# Side-chain changes in a minibinder for VapC

The binder covers a largely helical surface of the bacterial ribonuclease VapC. Tryptophan, isoleucine, leucine and valine side chains make much of this surface hydrophobic, and it also includes an arginine, a glutamate and short stretches of loop. The binder itself is a helical protein of 82 residues.

Target sequence: MIVLDTHVLVWWIGGDPKLSRKASDTIRKELPNGNLGIPAISAWEVGMLVAKGRLALGMDIDEWLNILLSVLNVTLLPLTAQAALDSTRLPGDFHGDPADRMIVATARAENAPLVTADQRIRAYRHVRTIW

Starting binder sequence: SLTLRELFDNIDKLARLTFHGDPDIMAKVARLKEEGKTMPREEFKAAKLELLEEIIAIQEKVNPAMADAYEEAYEKVKESSQ

However plausible they look, the structures and binding effects described here are computed predictions, not measurements. Each mutant is made from the working design, the best one so far, and compared with it.

## Leu17 to Phe

What happens when Leu17, in the binder's first helix, becomes aromatic?

Result: The mutant ranks worse. Leu17 sits among the target's Ile13, Trp64, Ile67, Leu68 and Leu72. Phe keeps these neighbours and adds the target's Met59, while contacts shift elsewhere: the binder's Lys13 loses the target's Val71, for example. A rigid ring may fit this hydrophobic patch awkwardly, even though it reaches more of it. Leu stays.

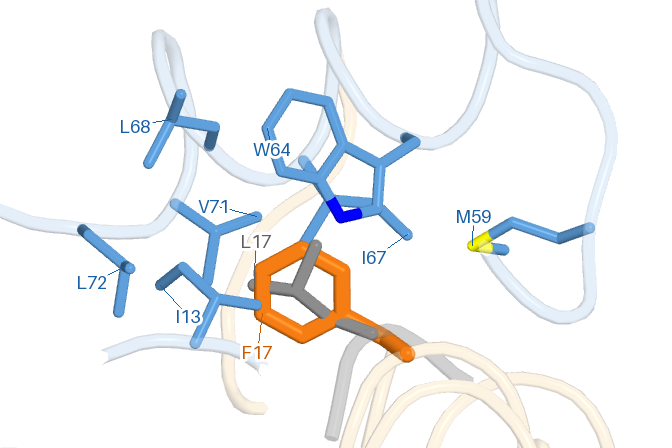
Leu17 to Phe, with the old side chain in gray, the new one in orange and target residues, including Ile13, Met59 and Trp64, in blue. Here and below, any dashes link polar atoms that lie close in one sampled model; only those that persist from model to model count as bonds in the text.

## Asp68 to Glu

Does it matter if Asp68, in the binder's fourth helix, lengthens to Glu?

Result: The predicted effect is positive, and Glu68 joins the working design. Both acids form a salt bridge with the target's Arg28, but Glu also lies against that arginine and the target's Leu31 and Pro32. Other contacts appear too, including a salt bridge from the binder's Glu71 to Arg28. Longer reach could help, as could the general preference of helices for Glu over Asp.

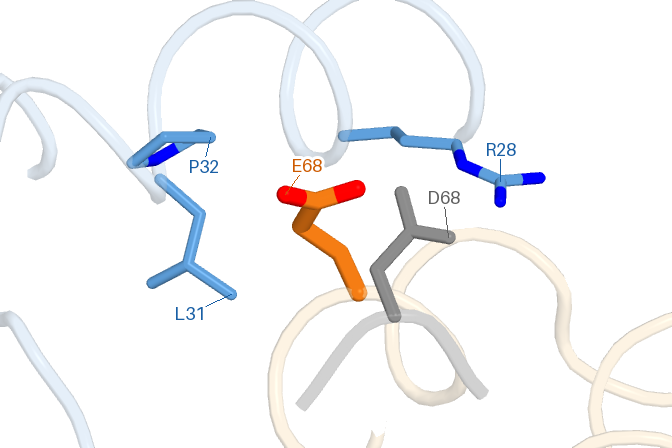
Asp68 to Glu beside the target's Arg28, Leu31 and Pro32.

## Arg16 to Glu

What follows from reversing a charge in the binder's first helix, Arg16 to Glu?

Result: The ranking is about the same. A salt bridge with the target's Glu63 gives way to neighbouring negative charges, and the binder's Leu17 loses touch with the target's Leu72. Those contacts would suggest a penalty, so the bridge probably contributes little. Arg16 is kept.

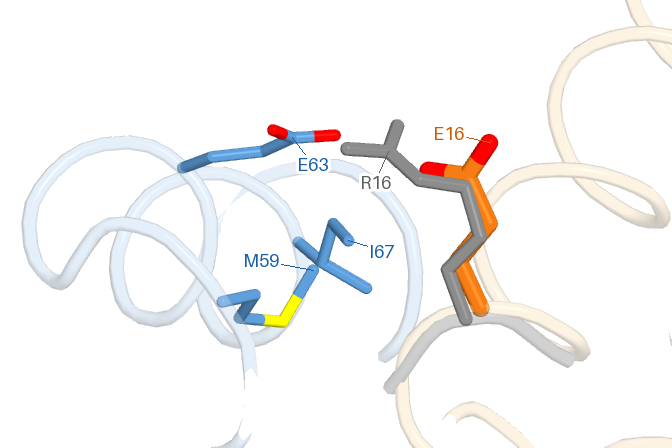
Arg16 to Glu with the target's Met59, Glu63 and Ile67.

## Asn63 to Phe

How does the binder respond when its loop residue Asn63 becomes Phe?

Result: This mutant ranks far worse and is set aside. Asn63 makes a hydrogen bond to the backbone of the target's Trp12 and rests against its Gly15. With Phe, the binder cannot be placed on the target with confidence, so its new contacts are unknown. A likely explanation is that the ring cannot supply the hydrogen bond and is too bulky for so close an approach to the backbone.

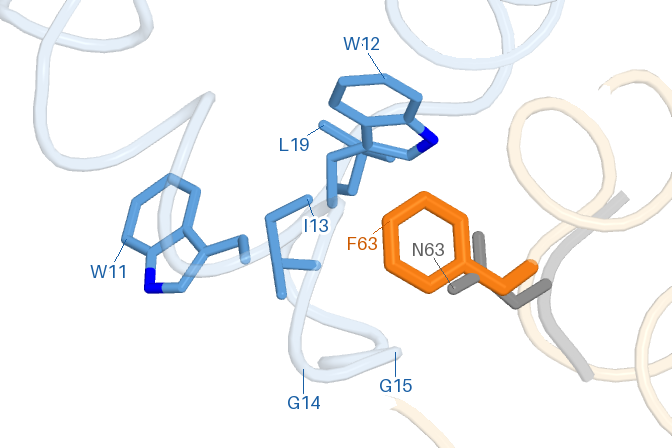
Asn63 to Phe, laid onto the earlier design's pose, near target residues including Trp12, Ile13 and Gly15.

## Asp9 to Glu

What does exchanging Asp9 for Glu do in the binder's first helix?

Result: The predicted effect is neutral, and Asp9 remains. Neither side chain holds a lasting contact with the target, so the extra length apparently has nothing to act on.

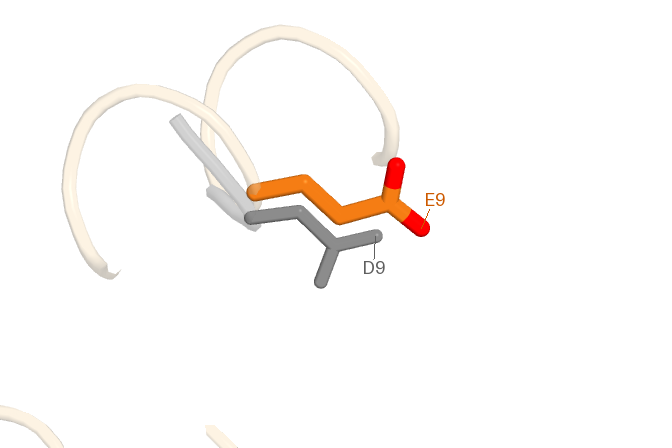
Asp9 to Glu, with no target residue close enough to draw.

## Leu17 to Met

Suppose the binder's branched Leu17 becomes an unbranched Met: how does it fare?

Result: It ranks better, and Met17 is carried forward. In the working design, Leu touches the target's Ile13, Trp64, Ile67 and Leu72, and Met has the same partners except that Leu68 replaces Leu72. That swap hardly explains the gain. Since Phe ranks worse here, a reasonable inference is that a flexible hydrophobic chain adapts more easily to the patch.

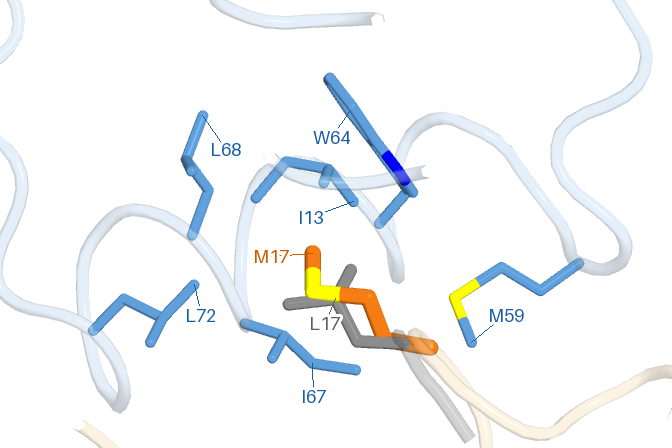
Leu17 to Met among target residues including Ile13, Trp64, Ile67, Leu68 and Leu72.

## Glu60 to Asp

What comes of shortening Glu60 to Asp in the binder's third helix?

Result: The mutant ranks level with the working design, which keeps Glu60. Glu forms a salt bridge with the target's Arg28, whereas Asp has no stable contact. The loss may be cheap because the binder's Glu68 and Glu71 can also pair with that arginine.

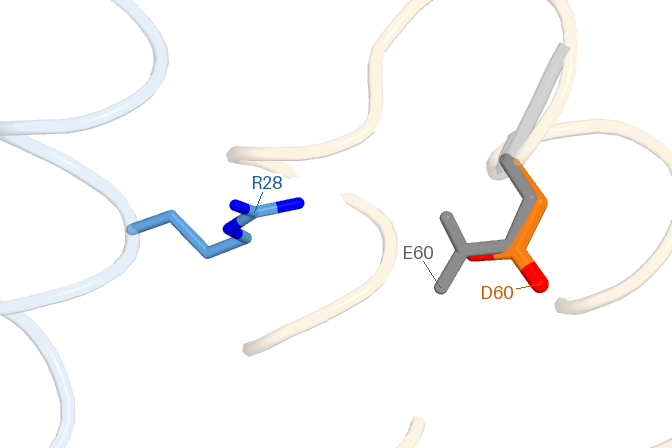
Glu60 to Asp with the target's Arg28.

## Met66 to His

And if Met66, in the binder's fourth helix, becomes His?

Result: The predicted effect is strongly negative, so Met66 stays. Met nestles against the target's Trp12, Ile13 and Leu72, and His retains Trp12 and Ile13 but not Leu72. That small difference in contacts may matter less than the chemistry, since a polar ring is costly to bury among hydrophobic side chains.

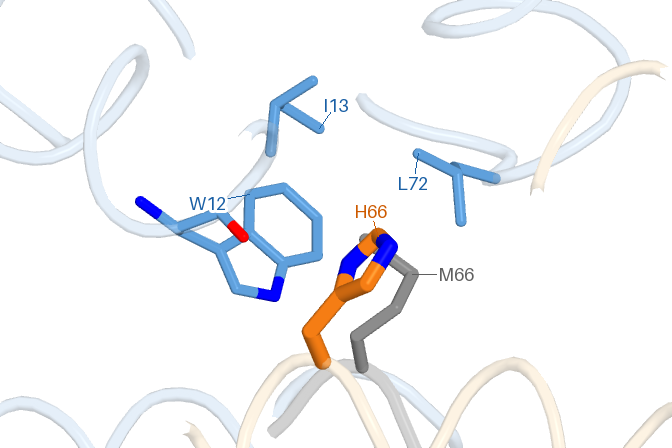
Met66 to His beside the target's Trp12, Ile13 and Leu72.

## His20 to Tyr

How does Tyr compare with His20 in the loop after the binder's first helix?

Result: The two rank about equally, and His20 is retained. Either ring lies against Gly58 in a target loop, and the larger Tyr finds no additional partner.

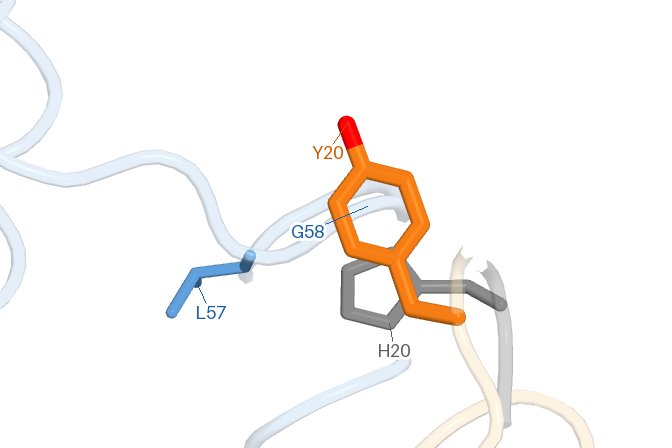
His20 to Tyr near the target's Leu57 and Gly58.

## Phe19 to Met and Glu72 to Met

What happens when the binder's Phe19, in a loop, and Glu72, in the fourth helix, both become Met?

Result: The double mutant ranks better, and both changes enter the working design. Position 19 makes no persistent target contact before or after. Glu72 touches the target's Pro32, while Met72 also reaches its Leu31, and the binder's Met17 gains contact with the target's Met59. A hydrophobic chain plausibly suits Leu31 and Pro32 better than an acid does, but neither change is tested alone, so the credit cannot be assigned.

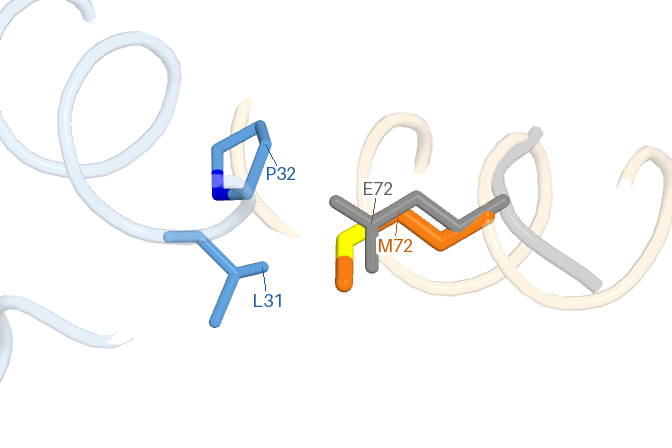
Glu72 to Met with the target's Leu31 and Pro32.

## Met66 to Leu

What is the effect of Leu in place of the binder's Met66?

Result: The ranking hardly moves, and Met66 is kept. Leu holds on to the target's Trp12 but gives up Ile13 and Leu72, while the binder's Pro64 gains contact with the target's Arg28. Leu thus loses more of this patch than His does, without the penalty. This suggests that hydrophobic character matters more here than the exact contacts.

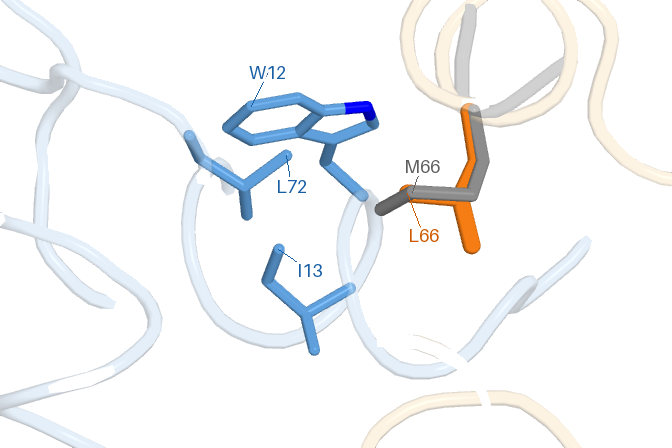
Met66 to Leu beside the target's Trp12, Ile13 and Leu72.

## Glu60 to Trp

How does the design fare with a large aromatic, Trp, replacing the binder's Glu60?

Result: The predicted effect is negligible. Trp leans on the target's Arg28 where Glu forms a salt bridge, and the binder's Glu68 loses its own bridge to that arginine. With Asp also tolerated, position 60 seems undemanding. Glu60 stays.

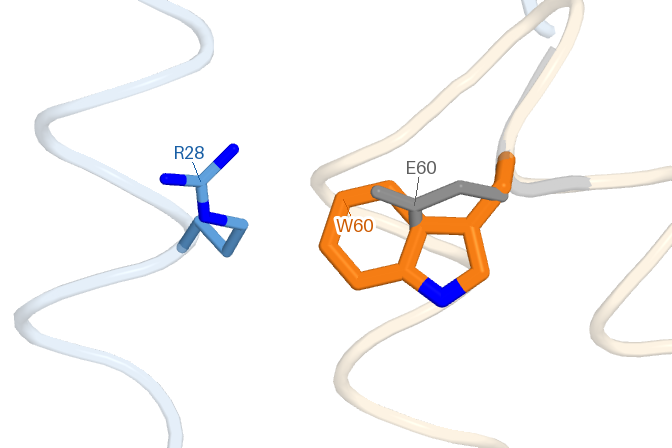
Glu60 to Trp with the target's Arg28.

## Met17 to Phe

What does Phe do at binder position 17 when the residue it replaces is Met?

Result: The mutant ranks worse, leaving Met17 in place. Both side chains touch the target's Ile13, Met59, Trp64, Ile67, Leu68 and Leu72, so these contacts do not explain the difference. Phe has now fallen behind both Leu and Met, which points to the ring's shape or stiffness.

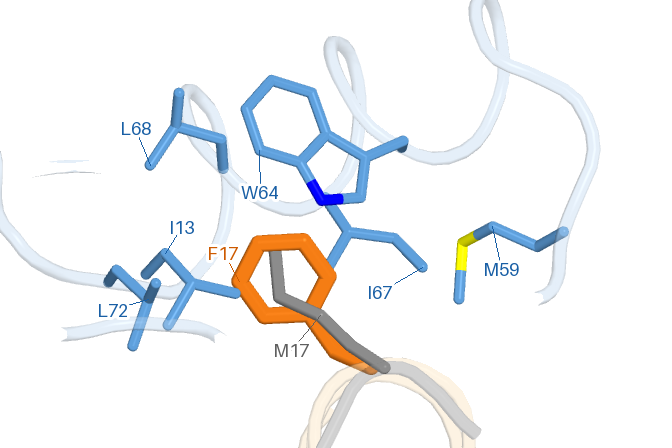
Met17 to Phe among target residues including Ile13, Met59, Trp64 and Leu68.

## Glu68 to Ile

What if the binder's Glu68 trades its charge for the hydrocarbon side chain of Ile?

Result: The rank is essentially unchanged, and Glu68 remains. Ile preserves the contacts with the target's Arg28, Leu31 and Pro32, but the salt bridges to Arg28 from binder positions 68 and 60 disappear. Those charge pairs appear dispensable.

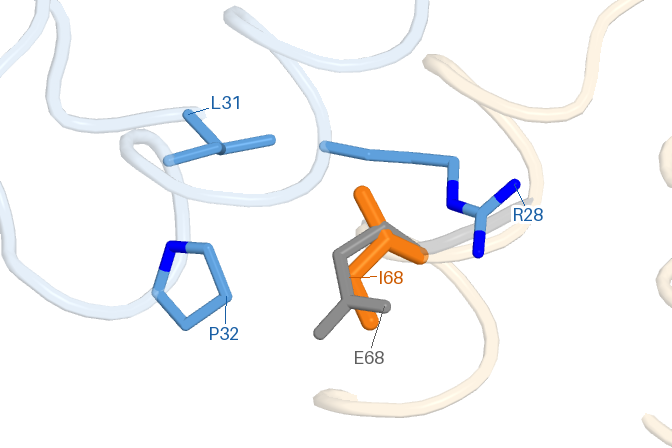
Glu68 to Ile beside the target's Arg28, Leu31 and Pro32.

## Asn10 to Asp

Does adding a charge to the binder's first helix, Asn10 to Asp, make a difference?

Result: The predicted effect is neutral. The two side chains are similar in size and both touch the target's Val71, a contact that seems indifferent to the charge. The working design keeps Asn10.

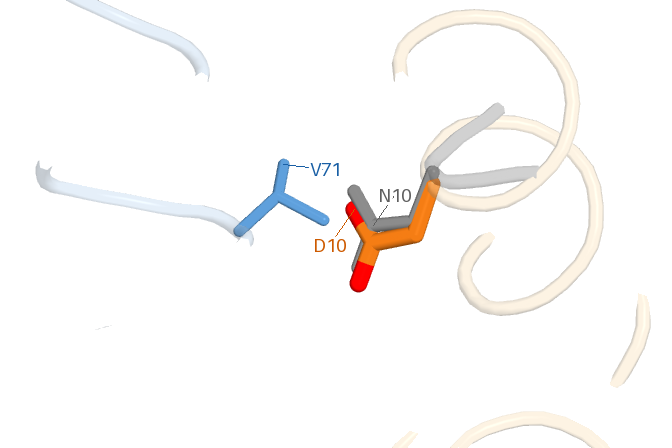
Asn10 to Asp with the target's Val71.

## Val62 to Ala

What follows when Val62, in the binder's third helix, is trimmed to Ala?

Result: The mutant ranks much like the working design, so Val62 stays. Either residue only grazes the target's Gly15, leaving little contact to lose.

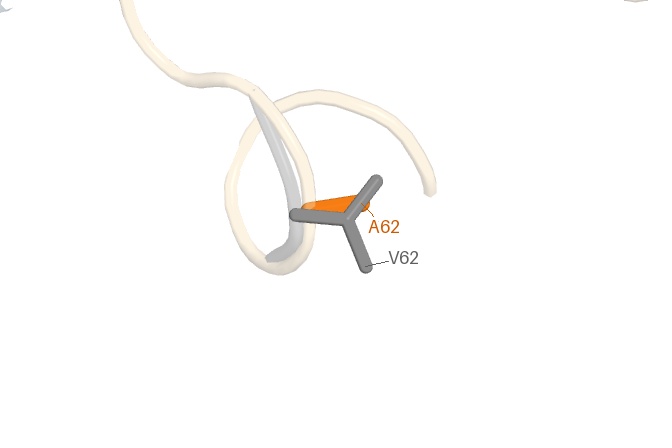
Val62 to Ala, with no target residue near enough to be shown.

## Met66 to Asp and Met72 to Val

How do two changes in the binder's fourth helix, Met66 to Asp and Met72 to Val, act together?

Result: Their predicted effect is negative, and both methionines are retained. Asp66 merely brushes the target's Trp12 and loses Ile13 and Leu72. Val72 keeps the target's Pro32 but no longer reaches Leu31. A charge facing the hydrophobic patch is a plausible cause, in line with His at 66, though the share of each change is unknown.

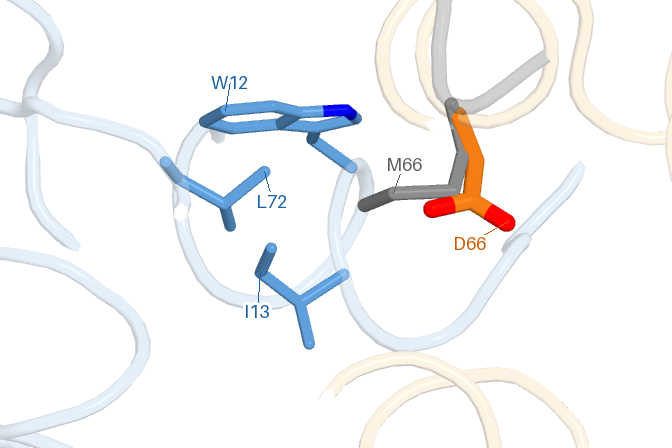
Met66 to Asp near the target's Trp12, Ile13 and Leu72.

## Glu68 to Ala

What happens when the binder's Glu68 is cut back to Ala?

Result: The ranking holds about steady, and Glu68 is kept. Ala still touches the target's Arg28, but the salt bridge and the contacts with Leu31 and Pro32 are gone. Since Glu, Ile and Ala rank alike, the earlier gain may owe more to removing Asp from a helix than to any contact Glu makes. Alternatively, the binder's Met72 may now cover Leu31 and Pro32 well enough alone.

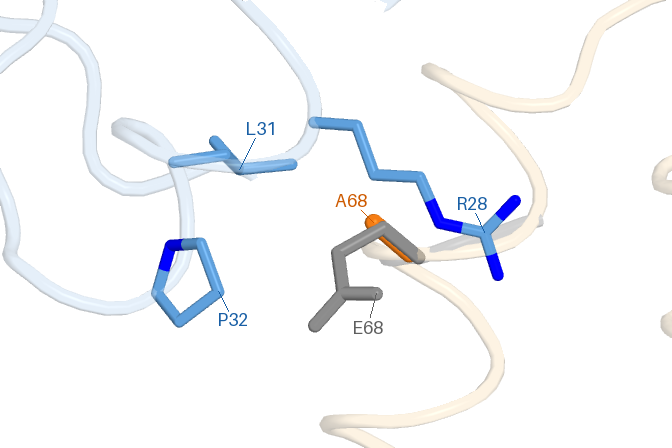
Glu68 to Ala beside the target's Arg28, Leu31 and Pro32.

## The design with Leu17 to Met, Phe19 to Met, Asp68 to Glu and Glu72 to Met

The best design overall carries these four changes. It ranks far better than the starting binder, and its interface is predicted with confidence.

Final binder sequence: SLTLRELFDNIDKLARMTMHGDPDIMAKVARLKEEGKTMPREEFKAAKLELLEEIIAIQEKVNPAMAEAYEMAYEKVKESSQ

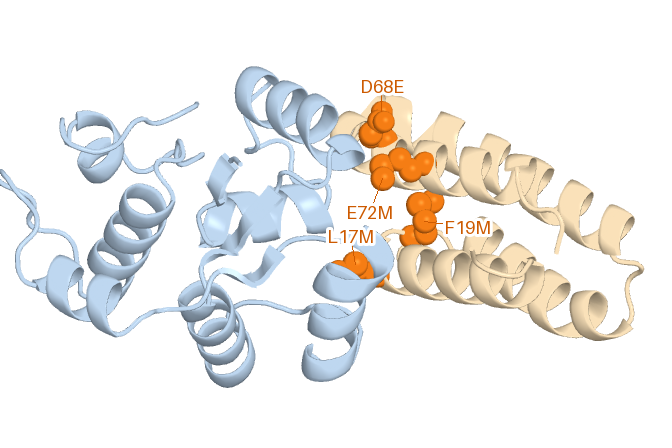
The whole final complex, with the target in pale blue, the binder in pale orange and the side chains that differ from the start as orange spheres.

## What does this target want from a binder?

The predictions favor an interface carried by binder positions 17, 63 and 66. At 17, facing the target's hydrophobic patch around Ile13, Trp64 and Ile67, they prefer a flexible nonpolar chain: Met over Leu, and either over Phe. At 66, beside the target's Trp12, Met or Leu serves. At 63 they favor Asn, a small polar residue that hydrogen-bonds to the target's backbone, although Phe is the only alternative tried.

Met at binder position 72, over the target's Leu31 and Pro32, is favored together with Met19, but only as a pair of changes. Individual salt bridges to the target's Arg28 and Glu63 seem to add little to predicted binding, and binder positions 9, 10, 16, 20, 60 and 62 tolerate the changes tried.

The choices to avoid in the binder are a rigid ring at 17, a bulky nonpolar residue at 63, a polar or probably a charged residue at 66, and Asp at 68, where Glu, Ile and Ala are all predicted to serve about equally well.